Researcher: The target is an Hpt domain-containing protein from a Planctomycetaceae bacterium, with this sequence: MSHERPSITPSMESSSRIINRQAALTRLGGSEQLFNDMVGFFREDAPQLSEAARQAVTDQDDAETRRTAHSLKGLAANIEASEVVRLAQQLEDLGRTGQLDEAPAVLHALNRAVADVMTACERSE

The starting design is a 65-residue minibinder: QIFEFFKSKEAEKFFKIIKNSPEMREAFSRLVQGHKEEFPDDDYDLTDYFFNNLKLLARSELKKQ

The predicted pose of the binder on its target:
């Protein structure tokens, strides 16, 4: 057991970088059960939100882009999936300002980040 | 936009499920506070954030039976 750093080595960073379990547990008051539930809810909801966001960008629907990105950001923040949070924040901002021409690149990266979380969740269950 | 939050029948449903659980009320408060600290410039649709987190916490409480 090492107490010196909970951080990642390059070869192991996919799990810790994708979901920061210790930070998420702290955010949730130490509840393992609540953490497990939030991970499961991400798995259930995030793919649909990601596809809804893509459709909203295609439809040039600023408000729906912002709403779906905000929901995805919240799901990811609860489990400390920080790449999803960062990218969902970017997409939310593009929706808020109506700059959807820039959104496809963010969506591509966001979909990859969501998929990485889905993979990490399967390994942990 | 907390007023719109309290008018939503769906939000009322989720709120009723968790309001008798001190654990879930504390979890909700921590999630809201963490969001405000992490995203202090987040544009003003706290109603969606509140609703989404109430829904998630209610789903968790219902799993306990």
């Amino acid at each position: 057991m090492s107490h010196e750093r909970p951080s990642i080595t390059p070869s192991m960073e996919s799990s810790s970088r994708i979901i920061n379990r210790q930070a998420a547990l702290t955010r949730l008051g130490g509840s393992e059960q609540l953490f497990n539930d939030m991970v499961g809810f991400f798995r259930e909801d995030a793919p649909q939100l990601s596809e809804a966001a893509r459709q909203a960008v295609t439809d040039q629907d600023d408000a729906e882009t912002r709403r779906t990105a905000h929901s995805l950001k919240g799901l990811a923040a609860n489990i400390e999936a920080s790449e999803v949070v960062r990218l969902a924040q970017q997409l939310e901002d593009l929706g808020r300002t109506g700059q959807l021409d820039e959104a496809p690149a963010v969506l591509h990266a966001l979909n990859r980040a969501v998929a990485d979380v889905m993979t990490a969740c399967e390994r942990s269950e | 936009q907390i007023f719109e939050f309290f008018k939503s029948k769906e939000a009322e449903k989720f709120f009723k499920i968790i309001k008798n659980s001190p654990e879930m009320r504390e979890a909700f408060s921590r999630l809201v506070q963490g969001h405000k600290e992490e995203f202090p410039d987040d544009d003003y649709d706290l109603t969606d954030y509140f609703f989404n987190n109430l829904k998630l916490l209610a789903r968790s409480e219902l799993k306990k039976q």

How does it sit on the target?

Modeller: All structures and binding changes here are computed, not measured. The binder's third helix lays Leu31 against target Arg27, Leu28 and Asn78, while its Glu38 forms a salt bridge with that arginine. In the following loop, binder Phe39 rests on target Lys73 and Val85. The fourth helix sets Leu56 and Leu57 on a hydrophobic patch of target Leu34, Met38, Phe41 and Leu75, with polar contacts around it.

Researcher: What happens with asparagine in place of Leu56 and arginine in place of Ser60, both in the fourth helix?

Modeller: Computed binding goes down, and the mutant has no reliable predicted placement. Binder Leu56 covers target Met38, Phe41 and Leu75, which polar asparagine probably suits poorly. Arginine may also crowd the spot where binder Ser60 hydrogen-bonds to target Asp37. Either mutation could be responsible.

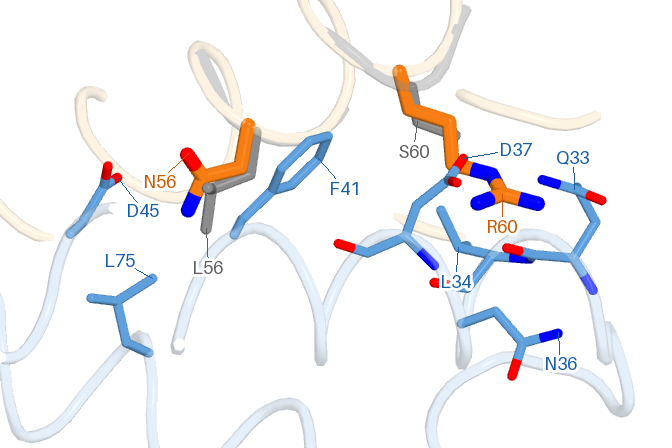
Asparagine in place of Leu56 and arginine in place of Ser60, overlaid on the earlier pose, with old side chains gray, new ones orange and target residues, including Asp37, Phe41 and Leu75, blue. Only one of the repeated predictions is pictured each time, with dashes for its possible hydrogen bonds; some don't hold up in repeat predictions, and the text doesn't count them.

Researcher: And aspartate in place of Met24 with glutamine in place of Leu31, in the third helix?

Modeller: The modelled interface deteriorates sharply. In the starting design, binder Met24 touches target Leu34, and binder Leu31 lies against target Arg27 and Leu28. Making both polar plausibly costs hydrophobic packing, though the mutant's pose is too uncertain to tell.

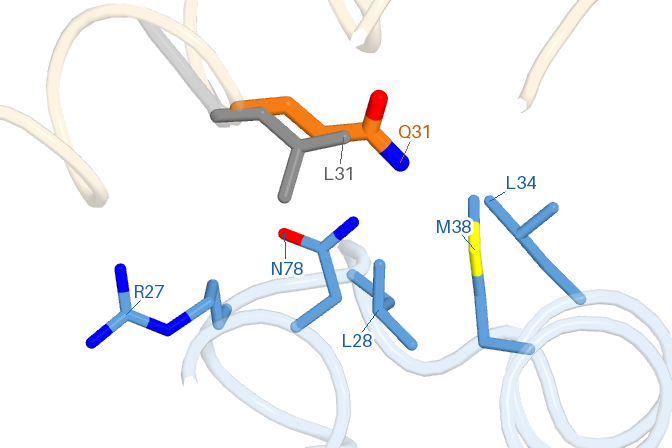
Glutamine in place of Leu31, overlaid on the earlier pose near target Arg27, Leu28 and Asn78.

Researcher: What about isoleucine in place of Arg30, in the third helix, and glutamate in place of Ser60?

Modeller: Computed binding goes down, with no dependable pose. Isoleucine cannot reproduce the hydrogen bonds from binder Arg30 to the backbone of target Thr26 and Arg27. Glutamate would bring negative charge beside target Asp37, so repulsion may contribute.

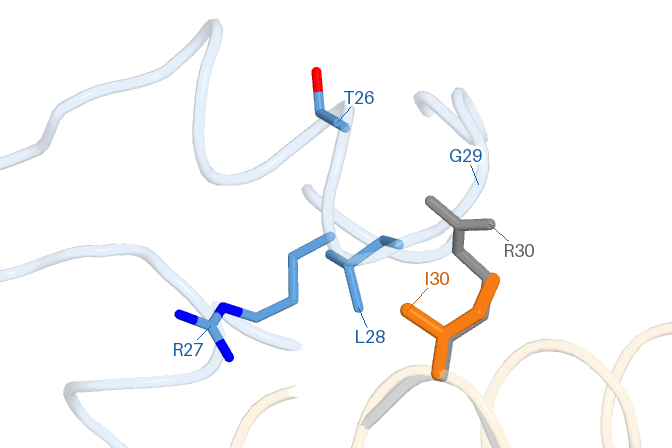
Isoleucine in place of Arg30, overlaid on the earlier pose beside target Thr26 through Gly29.

Researcher: Suppose we put phenylalanine in place of Met24 and tyrosine in place of Phe39.

Modeller: The modelled interface deteriorates. The original residues meet target Leu34 and target Lys73 and Val85, respectively. Both replacements could in principle still pack, and without a trustworthy pose the cause stays unclear.

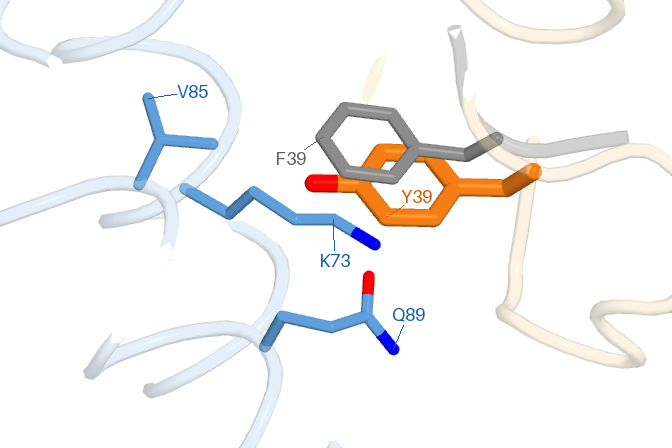
Tyrosine in place of Phe39, overlaid on the earlier pose near target Lys73, Val85 and Gln89.

Researcher: How about glutamine in place of Asn52 and histidine in place of Lys64, in the fourth helix?

Modeller: Computed binding goes up, making this the running best. Binder Asn52 hydrogen-bonds to target Ser71, and the longer glutamine reaches that residue's backbone. Binder Lys64 has no steady partner, whereas histidine touches target Gln33 and hydrogen-bonds to target Asp37. Together these seem to outweigh the packing lost by binder Lys63.

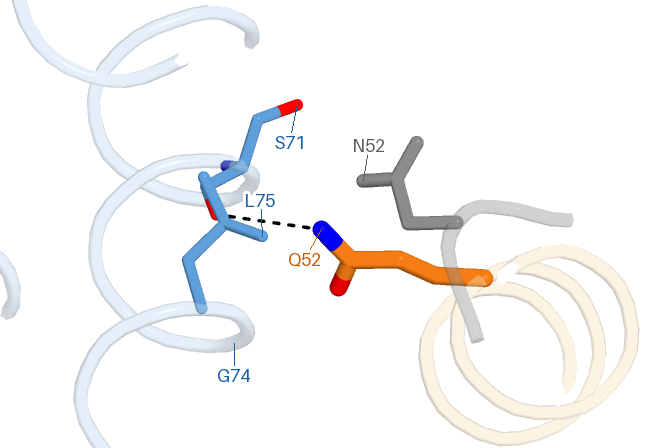
Glutamine in place of Asn52, with target Ser71, Gly74 and Leu75.

Researcher: On that design, what do glutamate in place of Arg30 and lysine in place of Leu57 do?

Modeller: They send computed binding down steeply, and no convincing pose emerges. Glutamate cannot donate binder Arg30's hydrogen bond to the backbone of target Thr26. Lysine would put a charge where binder Leu57 meets target Leu34 and Met38, probably a costly place to bury one.

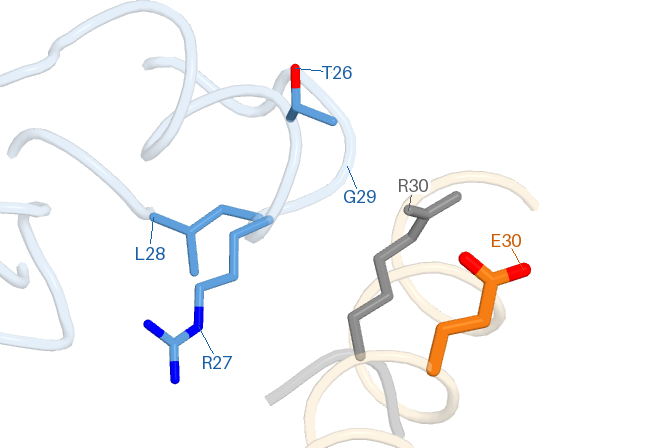
Glutamate in place of Arg30, with target Thr26 through Gly29.

Researcher: What of isoleucine in place of Gly34, in the third helix, and tryptophan in place of Phe39?

Modeller: The modelled interface improves, and both carry forward. Glycine only grazes target Arg27, while isoleucine supplies a side chain to lie against it. In the running best, binder Phe39 rests on target Val85; tryptophan also covers target Lys73 and hydrogen-bonds to target Gln89. Its ring NH may be better placed than a tyrosine hydroxyl, though neither mutation appears alone.

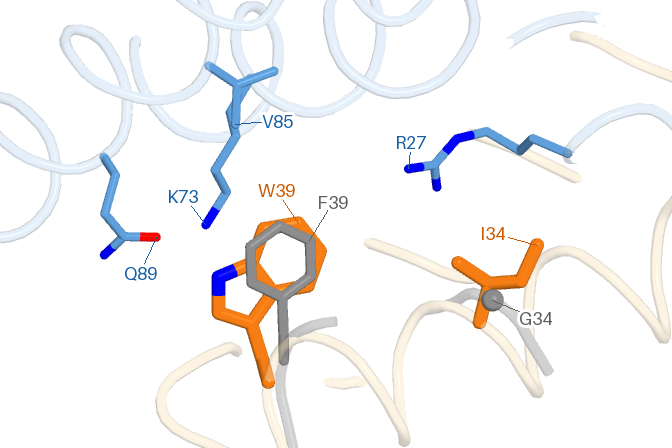
Tryptophan in place of Phe39 and isoleucine in place of Gly34, with target Arg27, Lys73, Val85 and Gln89.

Researcher: And alanine in place of Ile34, with isoleucine in place of Asn53 in the fourth helix?

Modeller: There is a large drop in computed binding, and the placement becomes uncertain. Alanine likely gives up packing against target Arg27, and isoleucine cannot keep binder Asn53's hydrogen bond to target Asn78.

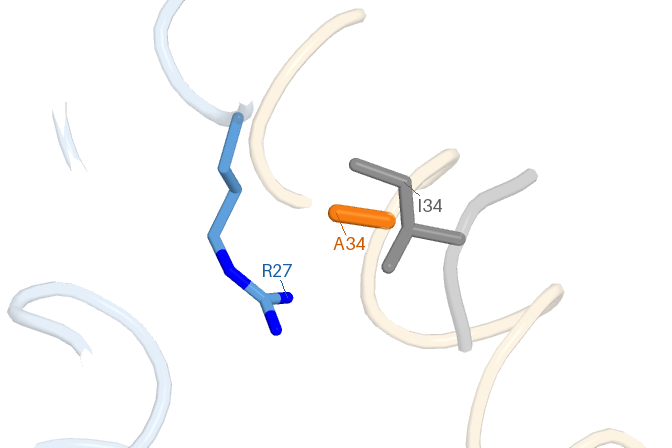
Alanine in place of Ile34, beside target Arg27.

Researcher: What follows from threonine in place of Tyr44 and histidine in place of Gln52, both in the fourth helix?

Modeller: The modelled interface deteriorates. Binder Tyr44 leans on target His70, but threonine finds no lasting contact. The new histidine sits against target Ser71, Gly74 and Leu75 without glutamine's backbone hydrogen bond. That packing apparently fails to repay the losses.

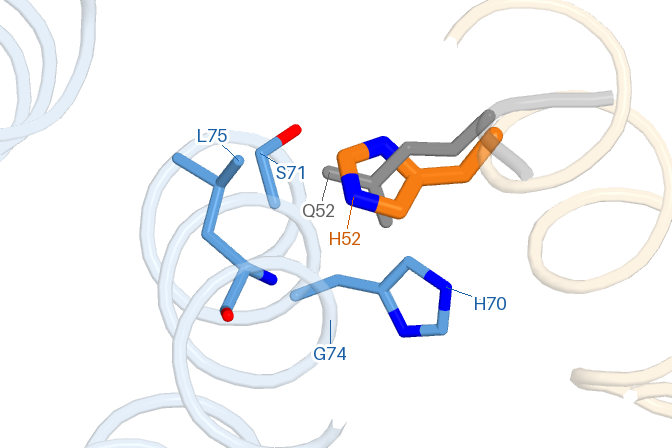
Histidine in place of Gln52, with target His70, Ser71, Gly74 and Leu75.

Researcher: Consider leucine in place of Ile34, isoleucine in place of Glu38, asparagine in place of Gln52 and tyrosine in place of Leu56.

Modeller: Computed binding goes down a long way. Binder position 38 loses its salt bridge to target Arg27, although binder Glu37 picks one up, and asparagine hardly reaches target Ser71. Leucine still meets target Arg27, and tyrosine keeps the hydrophobic contacts while hydrogen-bonding to target Asp45. The lost polar contacts are plausible causes, but none is isolated.

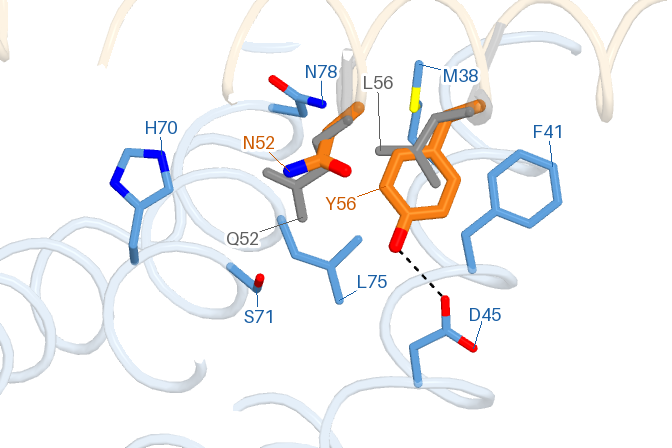
Tyrosine in place of Leu56 and asparagine in place of Gln52, with target Met38, Phe41, Asp45, Ser71 and Leu75.

Researcher: What about glutamine in place of Asn53 and histidine in place of Ser60?

Modeller: Computed binding goes up, giving a new running best. Glutamine preserves the hydrogen bond to target Asn78. Histidine keeps serine's bond to target Asp37 and contact with target Phe41, and extends to target Gln33 and Leu34. Binder Met24, Tyr44 and Leu57 lose some packing, while binder Trp39, Lys63 and His64 gain contacts. A ring that both packs and hydrogen-bonds may suit this spot better than arginine or glutamate.

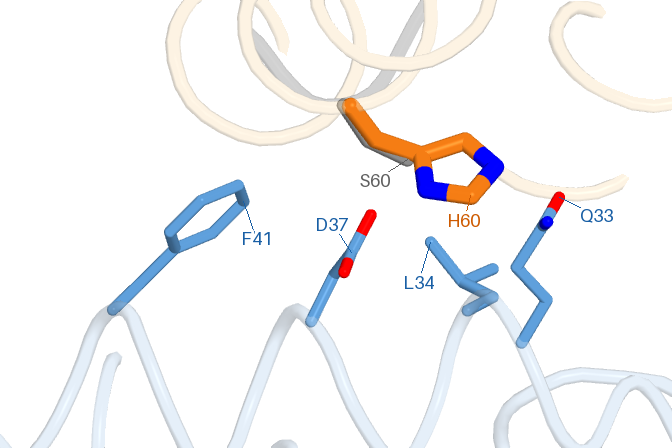
Histidine in place of Ser60, with target Gln33, Leu34, Asp37 and Phe41.

Researcher: And methionine in place of Leu31, with proline in place of Asp42 in the loop?

Modeller: The modelled interface deteriorates badly. Leucine sits against target Arg27 and Leu28, which methionine merely brushes. Proline removes a negative charge near target Glu92, but makes no stable contact and may strain the loop.

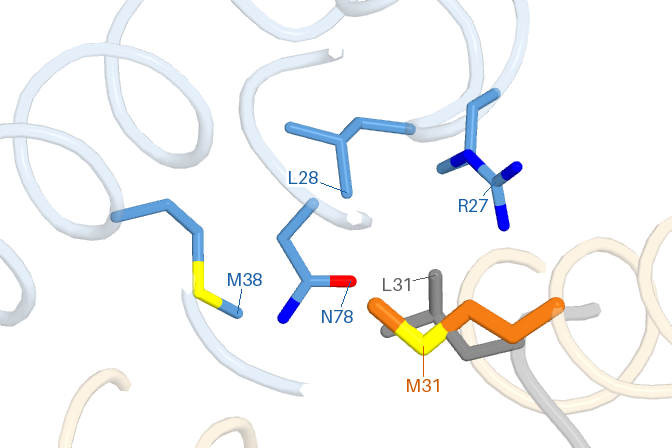
Methionine in place of Leu31, with target Arg27, Leu28, Met38 and Asn78.

Researcher: In the binder's fourth helix, how do glutamate in place of Asp45 and isoleucine in place of Lys63 fare?

Modeller: Computed binding is essentially unchanged, so neither is kept. Glutamate gains a salt bridge to target Arg66 but stays near the like charge of target Glu92. Isoleucine trades lysine's salt bridge with target Asp37 for packing against target Phe41. The gains and losses may cancel.

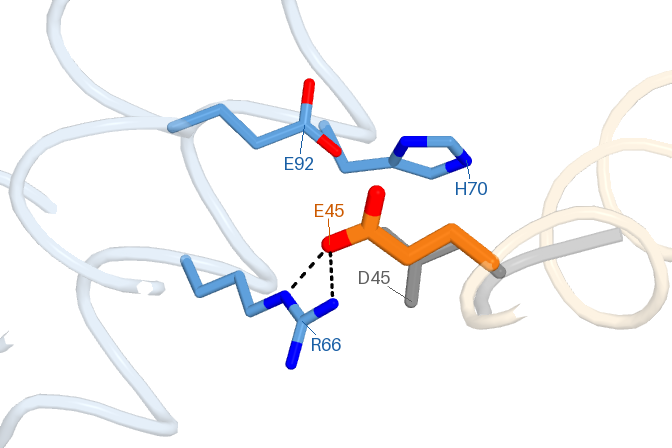
Glutamate in place of binder Asp45, with target Arg66, His70 and Glu92.

Researcher: Take valine in place of Ile18 in the second helix, alanine in place of Arg25 in the third, glutamate in place of Tyr44 and glycine in place of Asp45.

Modeller: The modelled interface improves, and this mutant becomes the running best. Binder position 44 exchanges packing against target Arg66 for a salt bridge with target Arg96. Glycine gives up most contact with target His70 but removes a charge near target Glu92, perhaps easing repulsion. Binder Leu57 regains target Met38. Binder positions 18 and 25 have no steady target contact before or after, so their contribution is unknown.

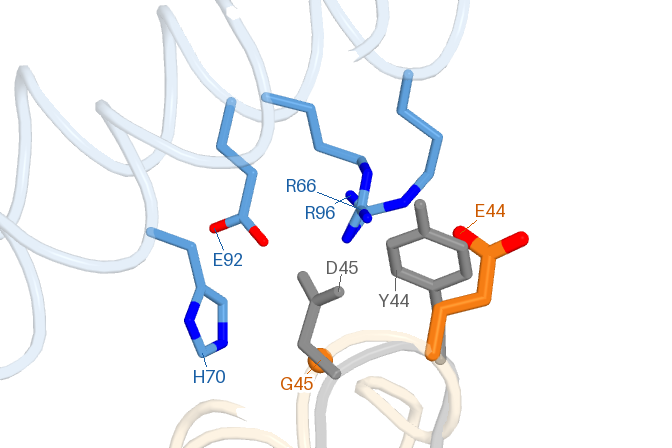
Glutamate in place of binder Tyr44 and glycine in place of binder Asp45, with target Arg66, His70, Glu92 and Arg96.

Researcher: What about lysine in place of Glu4, in the first helix, and aspartate in place of Ser21, in a loop?

Modeller: Computed binding goes down. Neither position engages the target in either design, so direct contacts do not explain it. Elsewhere, binder Glu44 loses its bridge to target Arg96, and binder Asp42 its hydrogen bond to target His70, suggesting an indirect effect.

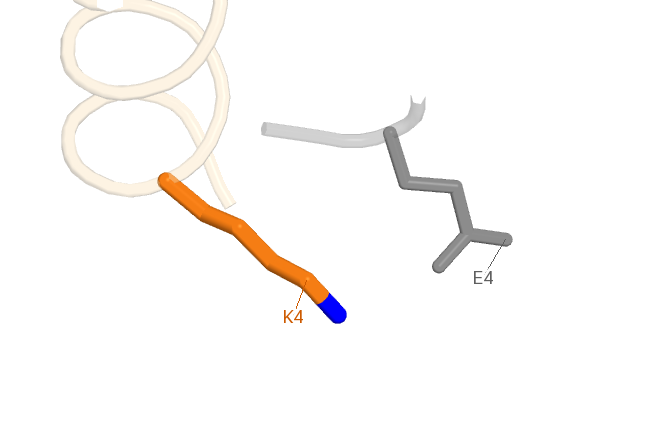
Lysine in place of Glu4, with the old binder overlaid on the new pose and no target residue close enough to draw.

Researcher: And tryptophan in place of Glu38, valine in place of binder Glu44, asparagine in place of Gln52 and tyrosine in place of Leu57?

Modeller: The modelled interface deteriorates greatly. Tryptophan finds target Ala77, Ser82 and Val85 but forfeits the bridge to target Arg27, which again pairs with binder Glu37. Valine loses target Arg96, and tyrosine loses target Leu34 and Met38, while asparagine still hydrogen-bonds to target Ser71. Binder Leu31 also loses its packing, so several losses probably add up.

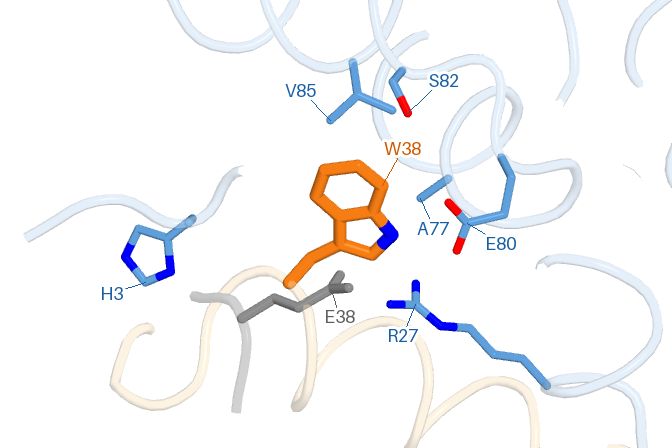
Tryptophan in place of Glu38, with target Arg27, Ala77, Glu80, Ser82 and Val85.

Researcher: Which design is best overall?

Modeller: This one, whose computed binding is far above the start's: QIFEFFKSKEAEKFFKIVKNSPEMAEAFSRLVQIHKEEWPDDDEGLTDYFFQQLKLLARHELKHQ

It carries Val18, Ala25, Ile34, Trp39, Glu44, Gly45, Gln52, Gln53, His60 and His64, and its interface is predicted with confidence.

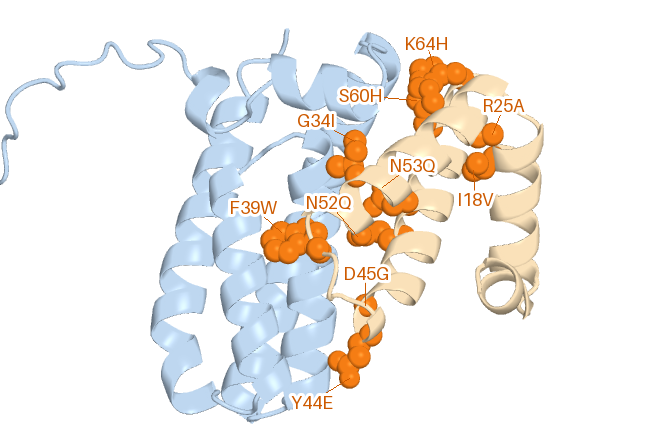
The whole final complex, with the target pale blue, the binder pale orange and side chains that differ from the start as orange spheres.

Researcher: So what does this target want from a binder?

Modeller: Because the mutations come in groups, individual preferences are inferences. The predictions favor leucines at binder positions 56 and 57 over target Leu34, Met38, Phe41 and Leu75. They favor binder Arg30, Leu31, Ile34 and Glu38 around target Arg27, combining packing with an opposite charge, and a broad ring, binder Trp39, over target Lys73 and Val85.

For polar contacts, they favor glutamines at binder positions 52 and 53, bonding to target Ser71's backbone and target Asn78, and histidines at binder positions 60 and 64 beside target Gln33 and Asp37. Binder Glu44 pairs with target Arg96, binder Arg59 with target Glu44 and Asp45, and binder Lys63, which seems replaceable, with target Asp37.

They disfavor polar or charged replacements for the interface leucines, even methionine at binder position 31, and mutants that surrender binder Arg30, Glu38 or the hydrogen bond to target Asn78. Added bulk looks most useful where it extends packing and keeps the existing polar contacts.